The starting design was a 126-residue nanobody modelled against a ferrous iron transporter FeoA-like domain-containing protein from Erysipelotrichaceae. Nothing here rests on binding measurements, as every structure and outcome was predicted.

Target sequence: MRLKDVPLSSTVKVVSIDLNEDTKRRLQSLGMLPGTPLQVLHRKKSGTMVISLRSNRFAIGSKMSAGIEVDHV

Starting nanobody: QVQLQESGGGLVQAGGSLRLSCAASGGTSSIYVMAWFRQAPGKAREFAAGILWRSGSTDYEDSVKGRFTISRDNAKNTMYLQMNSLKPEDTAVYYCAAGRLDLEIIPLSDNLYDYWGKGTQVTVSS

A model of the two together, with the target as the first chain:
């Protein structure tokens, strides 16, 4: 499933990143690697999500969250 | 090398407005995100507002949404924070932060920002 569709307070694991190579590489440098858990903390009406990854919080837009494949922990 | 200088802080009555500025100088071509953090007395430094330098996309902490507006002037390498309808709870030292993360994301954790200003005091009296 896509990260954009993950319910609030859910923890999922990263499967793959279907974004351009430069974006993918930089996300991976933040620790967004296959099997890495992440948690959806908040969702705004705009489609912006707040996620937690390795104890850091990020606001990400819907274009980016639509390109991140995740699965159940 | 990258230097951030805040200005525009001061004392203002509740309901008033202030506009903060953060001028960036030095190797500014590596800045991709800028943000305002604030630290109230006795509290941790917390995210208030952020802006992606290339796209102009913004994010705000819920307690300031609708009252604060972040903007940027890429030609001047300057970020602004327009603060309206100020409350005593907005009293804090406001810090400008800049990050080298070349992504369309806004970090909400202060440890992900590479450069920091010295801070400017905003005091809102009741």
């Amino acid at each position: 499933m896509r990260l954009k569709d993950v319910p609030l307070s859910s923890t999922v694991k990263v499967v793959s990143i279907d974004l351009n190579e430069d974006t993918k590489r930089r996300l991976q440098s933040l620790g967004m690697l296959p099997g890495t858990p992440l948690q959806v903390l908040h969702r705004k009406k705009s489609g912006t999500m707040v996620i937690s990854l390795r104890s850091n919080r990020f606001a990400i837009g819907s274009k980016m969250s639509a390109g991140i494949e995740v699965d159940h922990v | 090398q990258v230097q951030l200088q805040e200005s525009g802080g001061g004392l203002v009555q509740a309901g008033g407005s202030l506009r903060l500025s953060c001028a960036a100088s030095g190797g500014t071509s590596s800045i991709y995100v800028m943000a305002w953090f604030r630290q109230a007395p006795g509290k941790a430094r917390e995210f208030a507002a952020g802006i992606l330098w290339r796209s102009g996309s913004t994010d705000y902490e819920d307690s300031v949404k609708g009252r604060f507006t972040i903007s940027r002037d890429n030609a001047k390498n300057t970020m602004y924070l327009q603060m309206n309808s100020l409350k005593p709870e907005d009293t804090a030292v406001y810090y400008c932060a800049a990050g080298r993360l070349d992504l369309e994301i806004i970090p909400l954790s202060d440890n992900l920002y590479d450069y920091w200003g010295k801070g400017t005091q905003v005091t809102v009296s009741s």

Numbering runs sequentially along each chain, without an antibody scheme, and residues belong to the nanobody unless assigned to the target. CDR3 supplied most of the interface. L101 and L103 lay against a target helix bearing T23, R26, L27 and L30, while D102 formed a salt bridge with target R26. I105 nestled against target F58, I60 and M64, and the backbones of I106 and L108 hydrogen-bonded to a target strand at A59 and R57. S109, N111 and L112 gathered around target N56. Outside CDR3, D59 and Y60 engaged target K44, which also lay near the like charge of the nanobody's K65.

## Design 1: V33Q and L52N

With V33Q in CDR1 and L52N in CDR2, the nanobody was expected to be a much stronger binder than the starting design, and it became the current lead. Both mutations replaced hydrophobic side chains with polar amides. Neither position touched the target consistently before or after, so the contacts did not explain the gain.

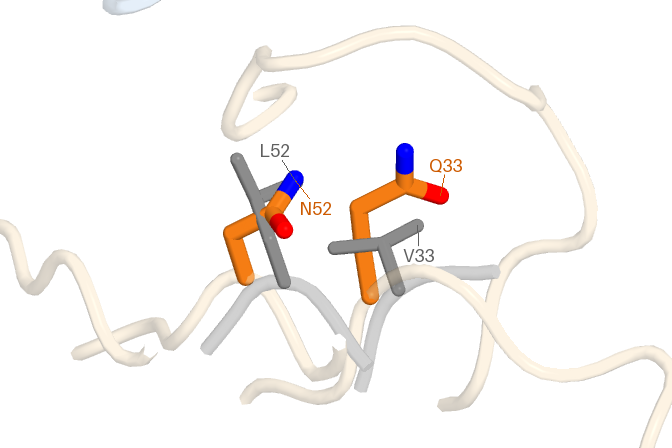
V33Q and L52N, with old side chains gray and new ones orange; target residues, blue in the close-ups, are too distant to appear here. Dashes in these pictures mark polar contacts in a single prediction; the text counts only contacts that most of the models share.

## Design 2: D59E and L108W

Adding D59E in CDR2 and L108W in CDR3 gave what was expected to be a weaker binder, and the current lead stayed. Glutamate preserved the salt bridge to target K44 and the packing against target A59. Leucine had fitted against target V50, R57 and F58, whereas tryptophan kept the backbone hydrogen bond but lost the F58 contact. The bulky ring may have suited this surface less well.

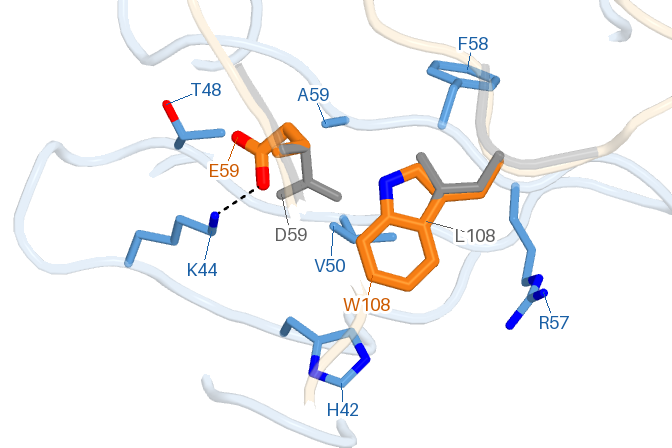
L108W and D59E beside target K44, V50, R57, F58 and A59.

## Design 3: S109K and N111R

The CDR3 mutations S109K and N111R were expected to make a much weaker binder and were dropped. Serine had hydrogen-bonded to the backbone of target R57; lysine lost that bond and brought a positive charge close to the arginine. Repulsion plausibly contributed, even though R111 made hydrogen bonds to target S55 and N56 where asparagine had only grazed N56.

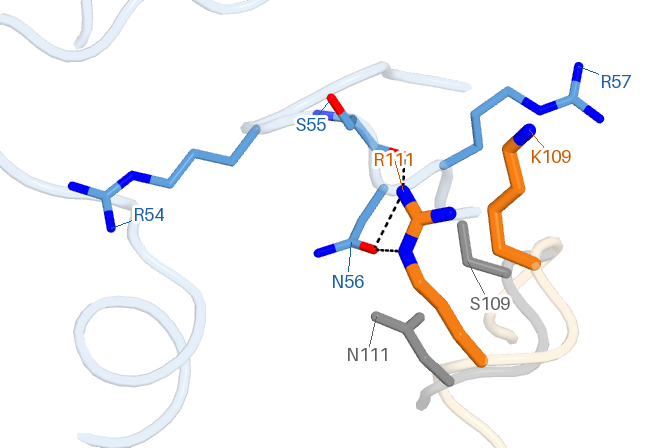
S109K and N111R with target R54, S55, N56 and R57.

## Design 4: L103G and L108S

A much weaker binder than the current lead was expected from L103G with L108S. L103 had rested on target T23, R26 and L27, and L108 on target V50, R57 and F58. The variant could not be placed reliably on the target, perhaps because glycine and serine removed hydrophobic bulk from two separate patches at once.

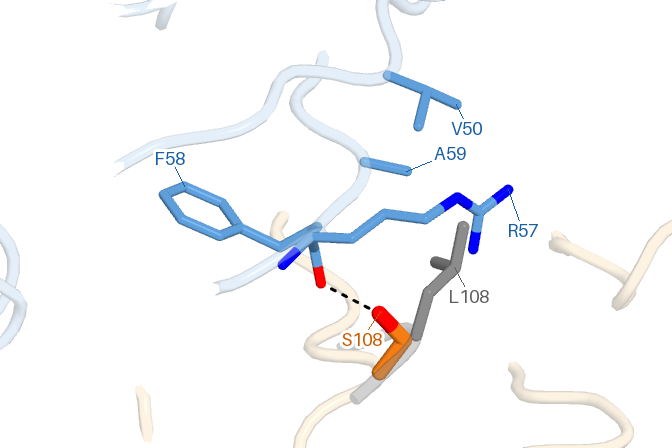
L108S near target V50, R57, F58 and A59.

## Design 5: N111K and L112V

After N111K and L112V, the nanobody was expected to be a comparable binder, and the current lead was retained. Lysine, like asparagine before it, only brushed the target. Valine kept leucine's contact with target N56 and also met target F58, as did P107. This end of CDR3 appeared to tolerate some change, although added contacts brought no clear benefit.

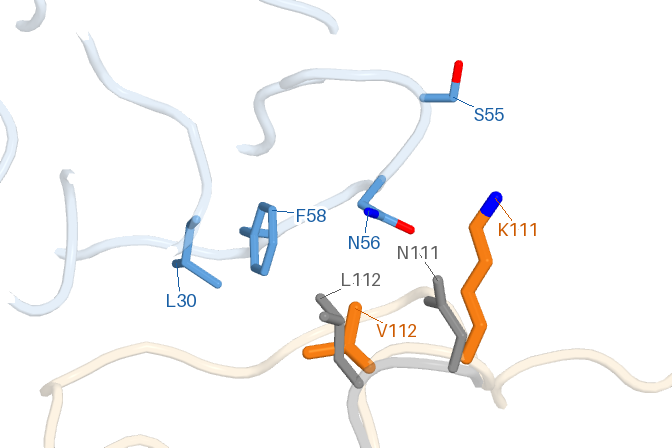
L112V and N111K with target L30, S55, N56 and F58.

## Design 6: E104V and L108D

Combining E104V with L108D was expected to yield a far weaker binder, so neither was kept. E104 had only skimmed the target around A59 to M64, while L108 had packed against its strands. No dependable binding arrangement emerged. A likely cause was the cost of stripping water from a charged aspartate beside hydrophobic target V50 and F58.

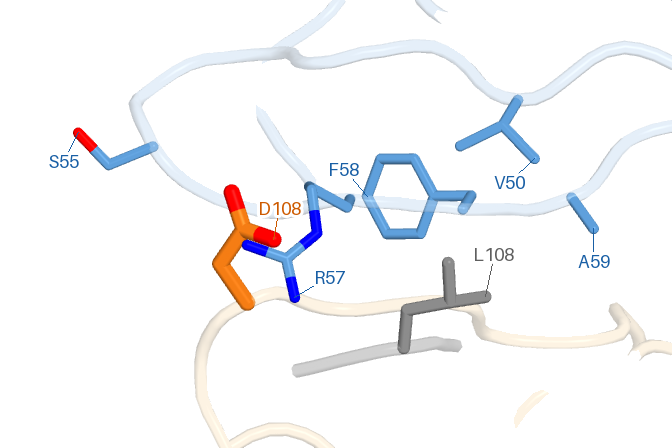
L108D, overlaid on the earlier design's pose, with target V50, R57 and F58.

## Design 7: L108Q and L112E

The design carrying L108Q and L112E was expected to be a much weaker binder than the current lead. It replaced the leucine on target V50, R57 and F58 and the leucine on target N56 with polar residues, and its position on the target became uncertain. Even uncharged glutamine may have been a poor substitute for hydrocarbon at 108, though L112E could have shared the blame.

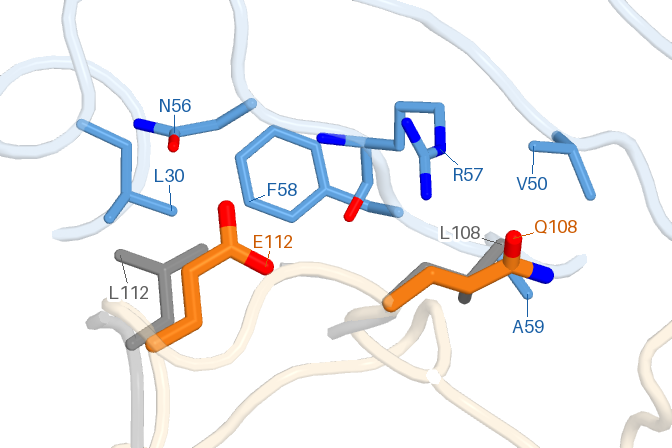
L108Q and L112E, overlaid on the earlier design's pose, with target V50, N56, R57 and F58.

## Design 8: L103H and L112W

L103H and L112W were together expected to produce a far weaker binder and were set aside. The leucines had lain against the target helix and target N56, respectively, but no trustworthy complex was obtained for their replacements. Rigid aromatic rings may have been unable to follow surfaces that branched side chains had fitted.

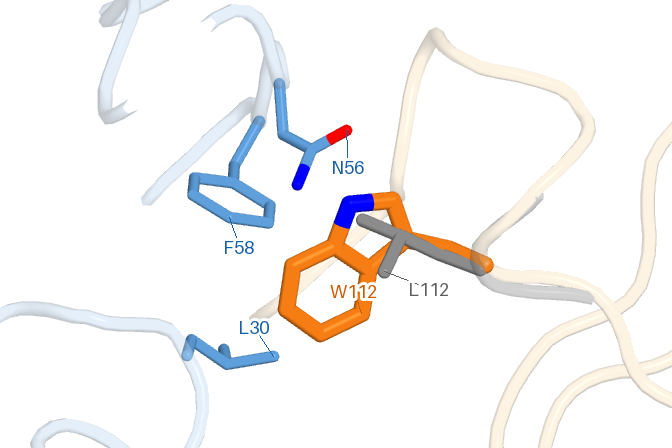
L112W, overlaid on the earlier design's pose, with target L30, N56 and F58.

## Design 9: L101I and I105T

With L101I and I105T, the expectation was a much weaker binder, and the current lead stood. L101 had touched target L30, and I105 had sat against target F58, I60 and M64. The new contacts could not be established. Threonine is smaller than isoleucine and carries a hydroxyl, which probably suited that nonpolar cluster poorly, but altered branching at 101 may also have mattered.

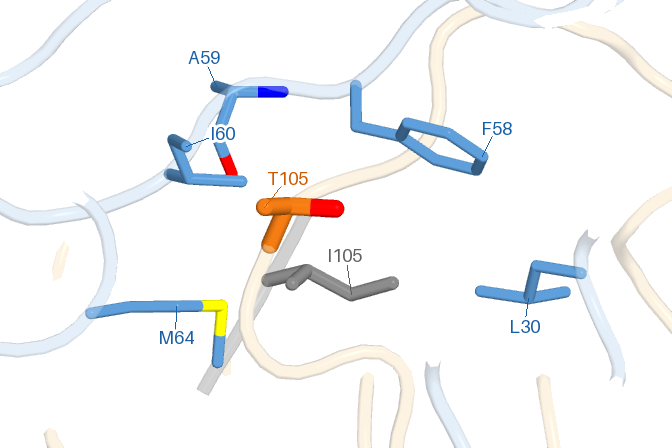
I105T, overlaid on the earlier design's pose, with target F58, I60 and M64.

## Design 10: S57N and S109D

S57N in CDR2 and S109D in CDR3 were expected to make a stronger binder, and both entered the current lead. Aspartate kept serine's hydrogen bond to the backbone of target R57, shifted its packing from target N56 to R57 and added a salt bridge to that arginine. Nearby, P107 settled against target F58 and L108 gained further hydrogen bonding to target R57. Nanobody position 57 made no lasting contact in either form, so charge pairing was the likelier explanation, although it was not tested alone.

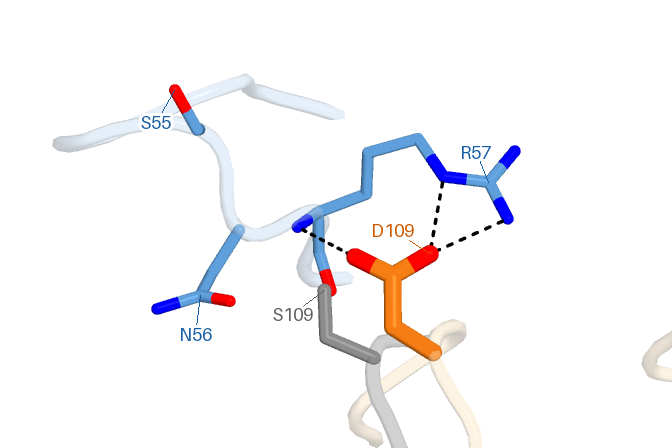
S109D beside target S55, N56 and R57.

## Design 11: N52L and W53I

The CDR2 pair N52L and W53I gave a design expected to be a stronger binder, which took over as the current lead. It restored the original leucine at 52 and put a smaller hydrophobic residue next to it. Neither position held a steady contact with the target before or after, leaving the improvement unexplained by the interface.

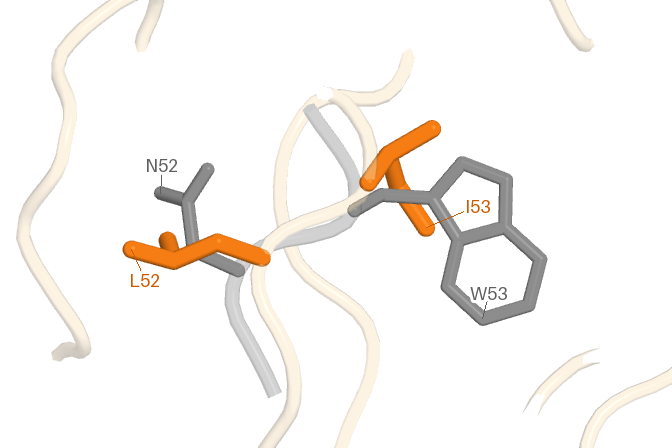
N52L and W53I, with no target residue near enough to be drawn.

## Design 12: E104Y and L108Y

Introducing E104Y and L108Y was expected to give a much weaker binder, and neither was carried forward. Position 104 remained at the fringe of the interface. Tyrosine at 108 kept the backbone pairing with target R57 but, like tryptophan, lost target F58. Packing also disappeared between D59 and target A59, L101 and target L30, and P107 and target F58, suggesting that the rings disturbed the wider fit.

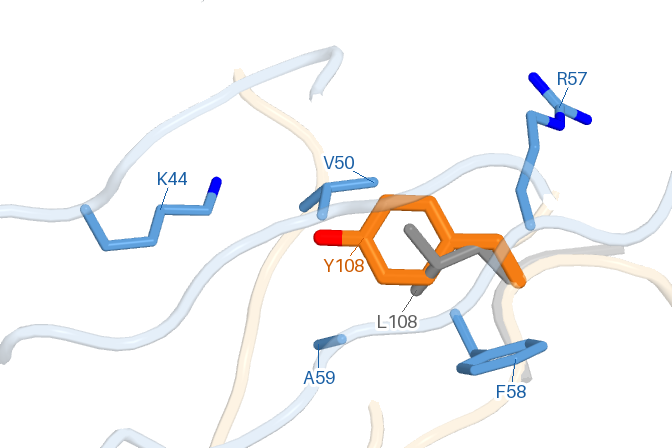
L108Y with target K44, V50, R57, F58 and A59.

## Design 13: E104Q and D109R

A far weaker binder than the current lead was expected when E104Q was paired with D109R. E104 had scarcely reached target M64, whereas D109 had formed the salt bridge with target R57. The variant had no reliable placement. Turning an attractive charge pair into neighbouring arginines was a plausible cause, consistent with the earlier lysine at 109.

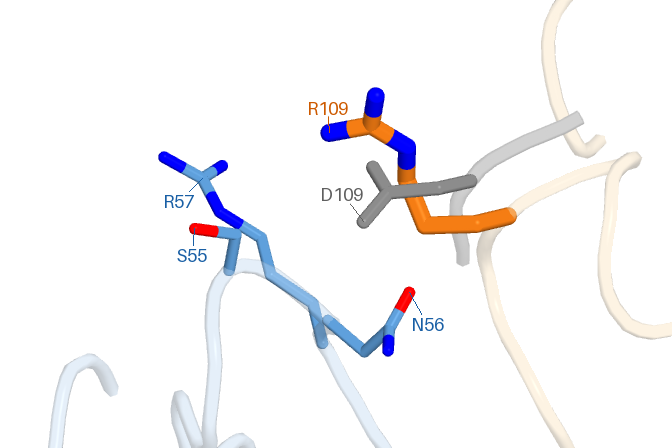
D109R beside target S55, N56 and R57.

## Design 14: L101I and E104W

The nanobody with L101I and E104W was expected to be a much weaker binder and was not adopted. Leucine had packed against target L30, but isoleucine hardly reached it. Tryptophan made only glancing contact with target I60, G61 and M64, little more than glutamate had. Moving the branch at 101 nearer the backbone may have cost useful packing, although an effect of the large tryptophan could not be excluded.

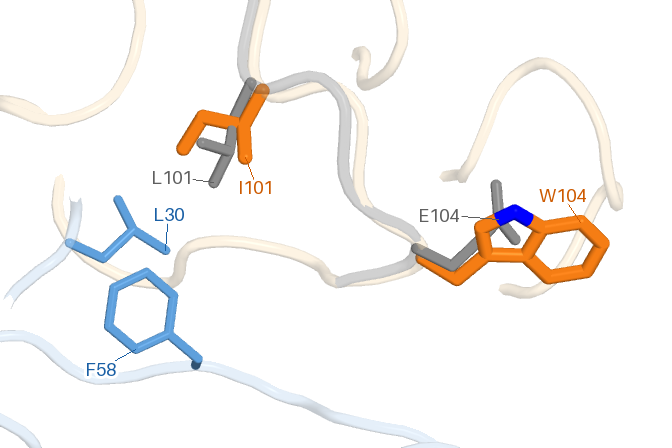
E104W and L101I with target L30 and F58.

## Design 15: I105R and N111G

I105R with N111G was expected to be a far weaker binder, leaving the current lead in place. I105 had contacted target F58, I60 and M64, while N111 had only lightly touched target N56. No convincing bound structure was found. Arginine's charge was probably unwelcome in the hydrophobic cluster, and glycine may also have loosened the loop.

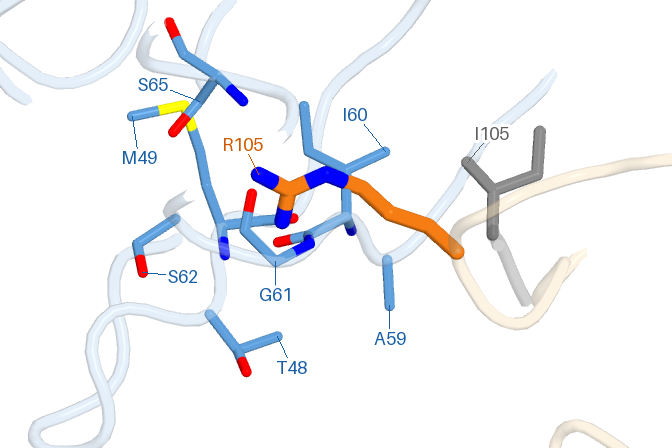
I105R, overlaid on the earlier design's pose, with target T48, A59, I60 and G61.

## Design 16: D59N and L108R

For D59N and L108R, the expected result was a much weaker binder than the current lead. Asparagine removed the charge that had paired with target K44, and arginine replaced the leucine lying against target V50, R57 and F58. The complex was too uncertain to reveal new contacts, but a lost salt bridge and a positive charge near target R57 could each have contributed.

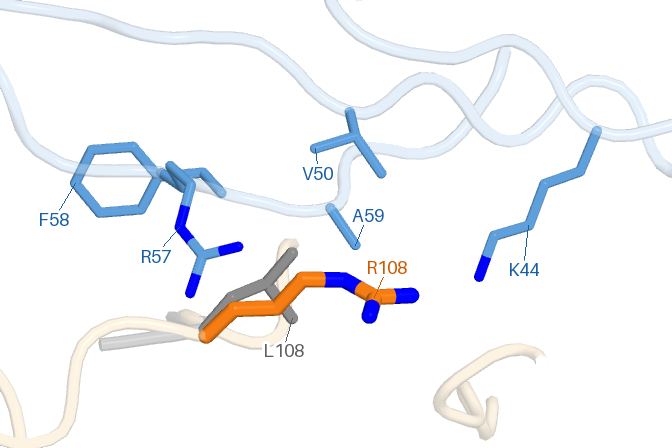
L108R, overlaid on the earlier design's pose, with target K44, V50, R57 and F58.

## Design 17: D109N and L112Q

D109N and L112Q were expected to make a weaker binder and were not retained. Asparagine hydrogen-bonded to the target backbone at S55 and R57 but lacked aspartate's salt bridge. Glutamine preserved leucine's contacts with target N56 and F58, while P107 lost its contact with F58. Because asparagine and aspartate are similar in shape, the result suggested that the charge at 109 was useful.

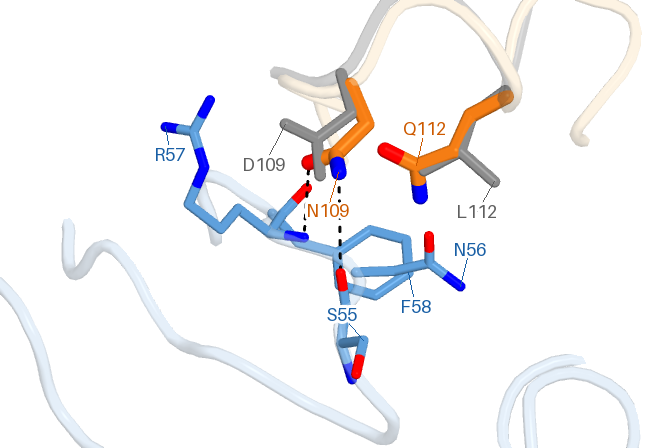
D109N and L112Q with target S55, N56, R57 and F58.

## Design 18: L108A and D109N

Pairing L108A with D109N was expected to give a much weaker binder, and the current lead was unchanged. Alanine kept the backbone pairing with target R57 but no longer reached target V50 or F58, and the salt bridge at 109 was gone. Contacts shifted elsewhere too: D102 lost its salt bridge to target R26 and L112 left target N56, while E61 paired with target R57 and K65 hydrogen-bonded to target H42. The decline exceeded that of the other D109N design, pointing to leucine's side chain as an important contributor.

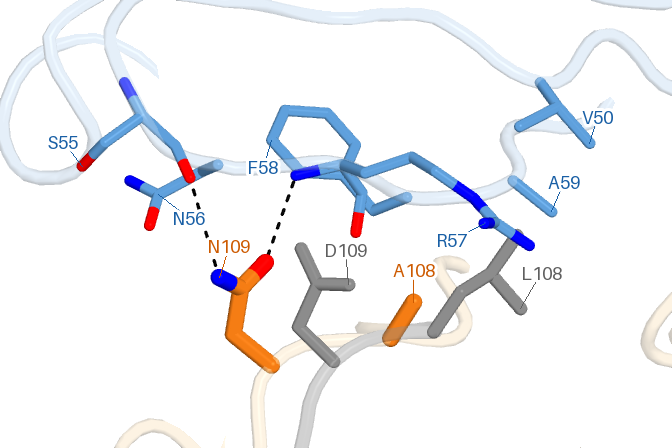
L108A and D109N with target V50, N56, R57 and F58.

## What the predictions favored

The best design overall was design 11, expected to be a much stronger binder than the starting nanobody. It carried V33Q, W53I, S57N and S109D, with position 52 returned to leucine.

Its sequence: QVQLQESGGGLVQAGGSLRLSCAASGGTSSIYQMAWFRQAPGKAREFAAGILIRSGNTDYEDSVKGRFTISRDNAKNTMYLQMNSLKPEDTAVYYCAAGRLDLEIIPLDDNLYDYWGKGTQVTVSS

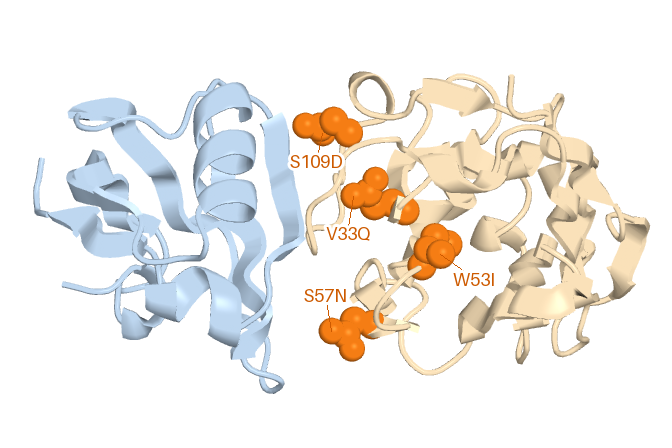
The whole final complex, with the target pale blue, the nanobody pale orange and side chains that differ from the start as orange spheres.

The predictions favored a CDR3 that paired its backbone with the target strand at R57 and A59 and laid aliphatic side chains on the surrounding surface. That meant leucines at 101 and 103 against the target helix, isoleucine at 105 against target F58, I60 and M64, and leucine at 108 against target V50 and F58. Around this core, aspartates at 59, 102 and 109 complemented target K44, R26 and R57, respectively. Positions 111 and 112 allowed some variation, and the gains from changes away from the interface had no evident structural explanation.

Since mutations came in pairs, the role of each remained an inference. Still, every design that replaced L108 fared worse, whether the substitute was small, aromatic, polar or charged. The predictions also argued against polar or charged residues at 105, replacing the leucines at 101 and 103, and removing the negative charge at 109, above all by placing a positive one beside target R57.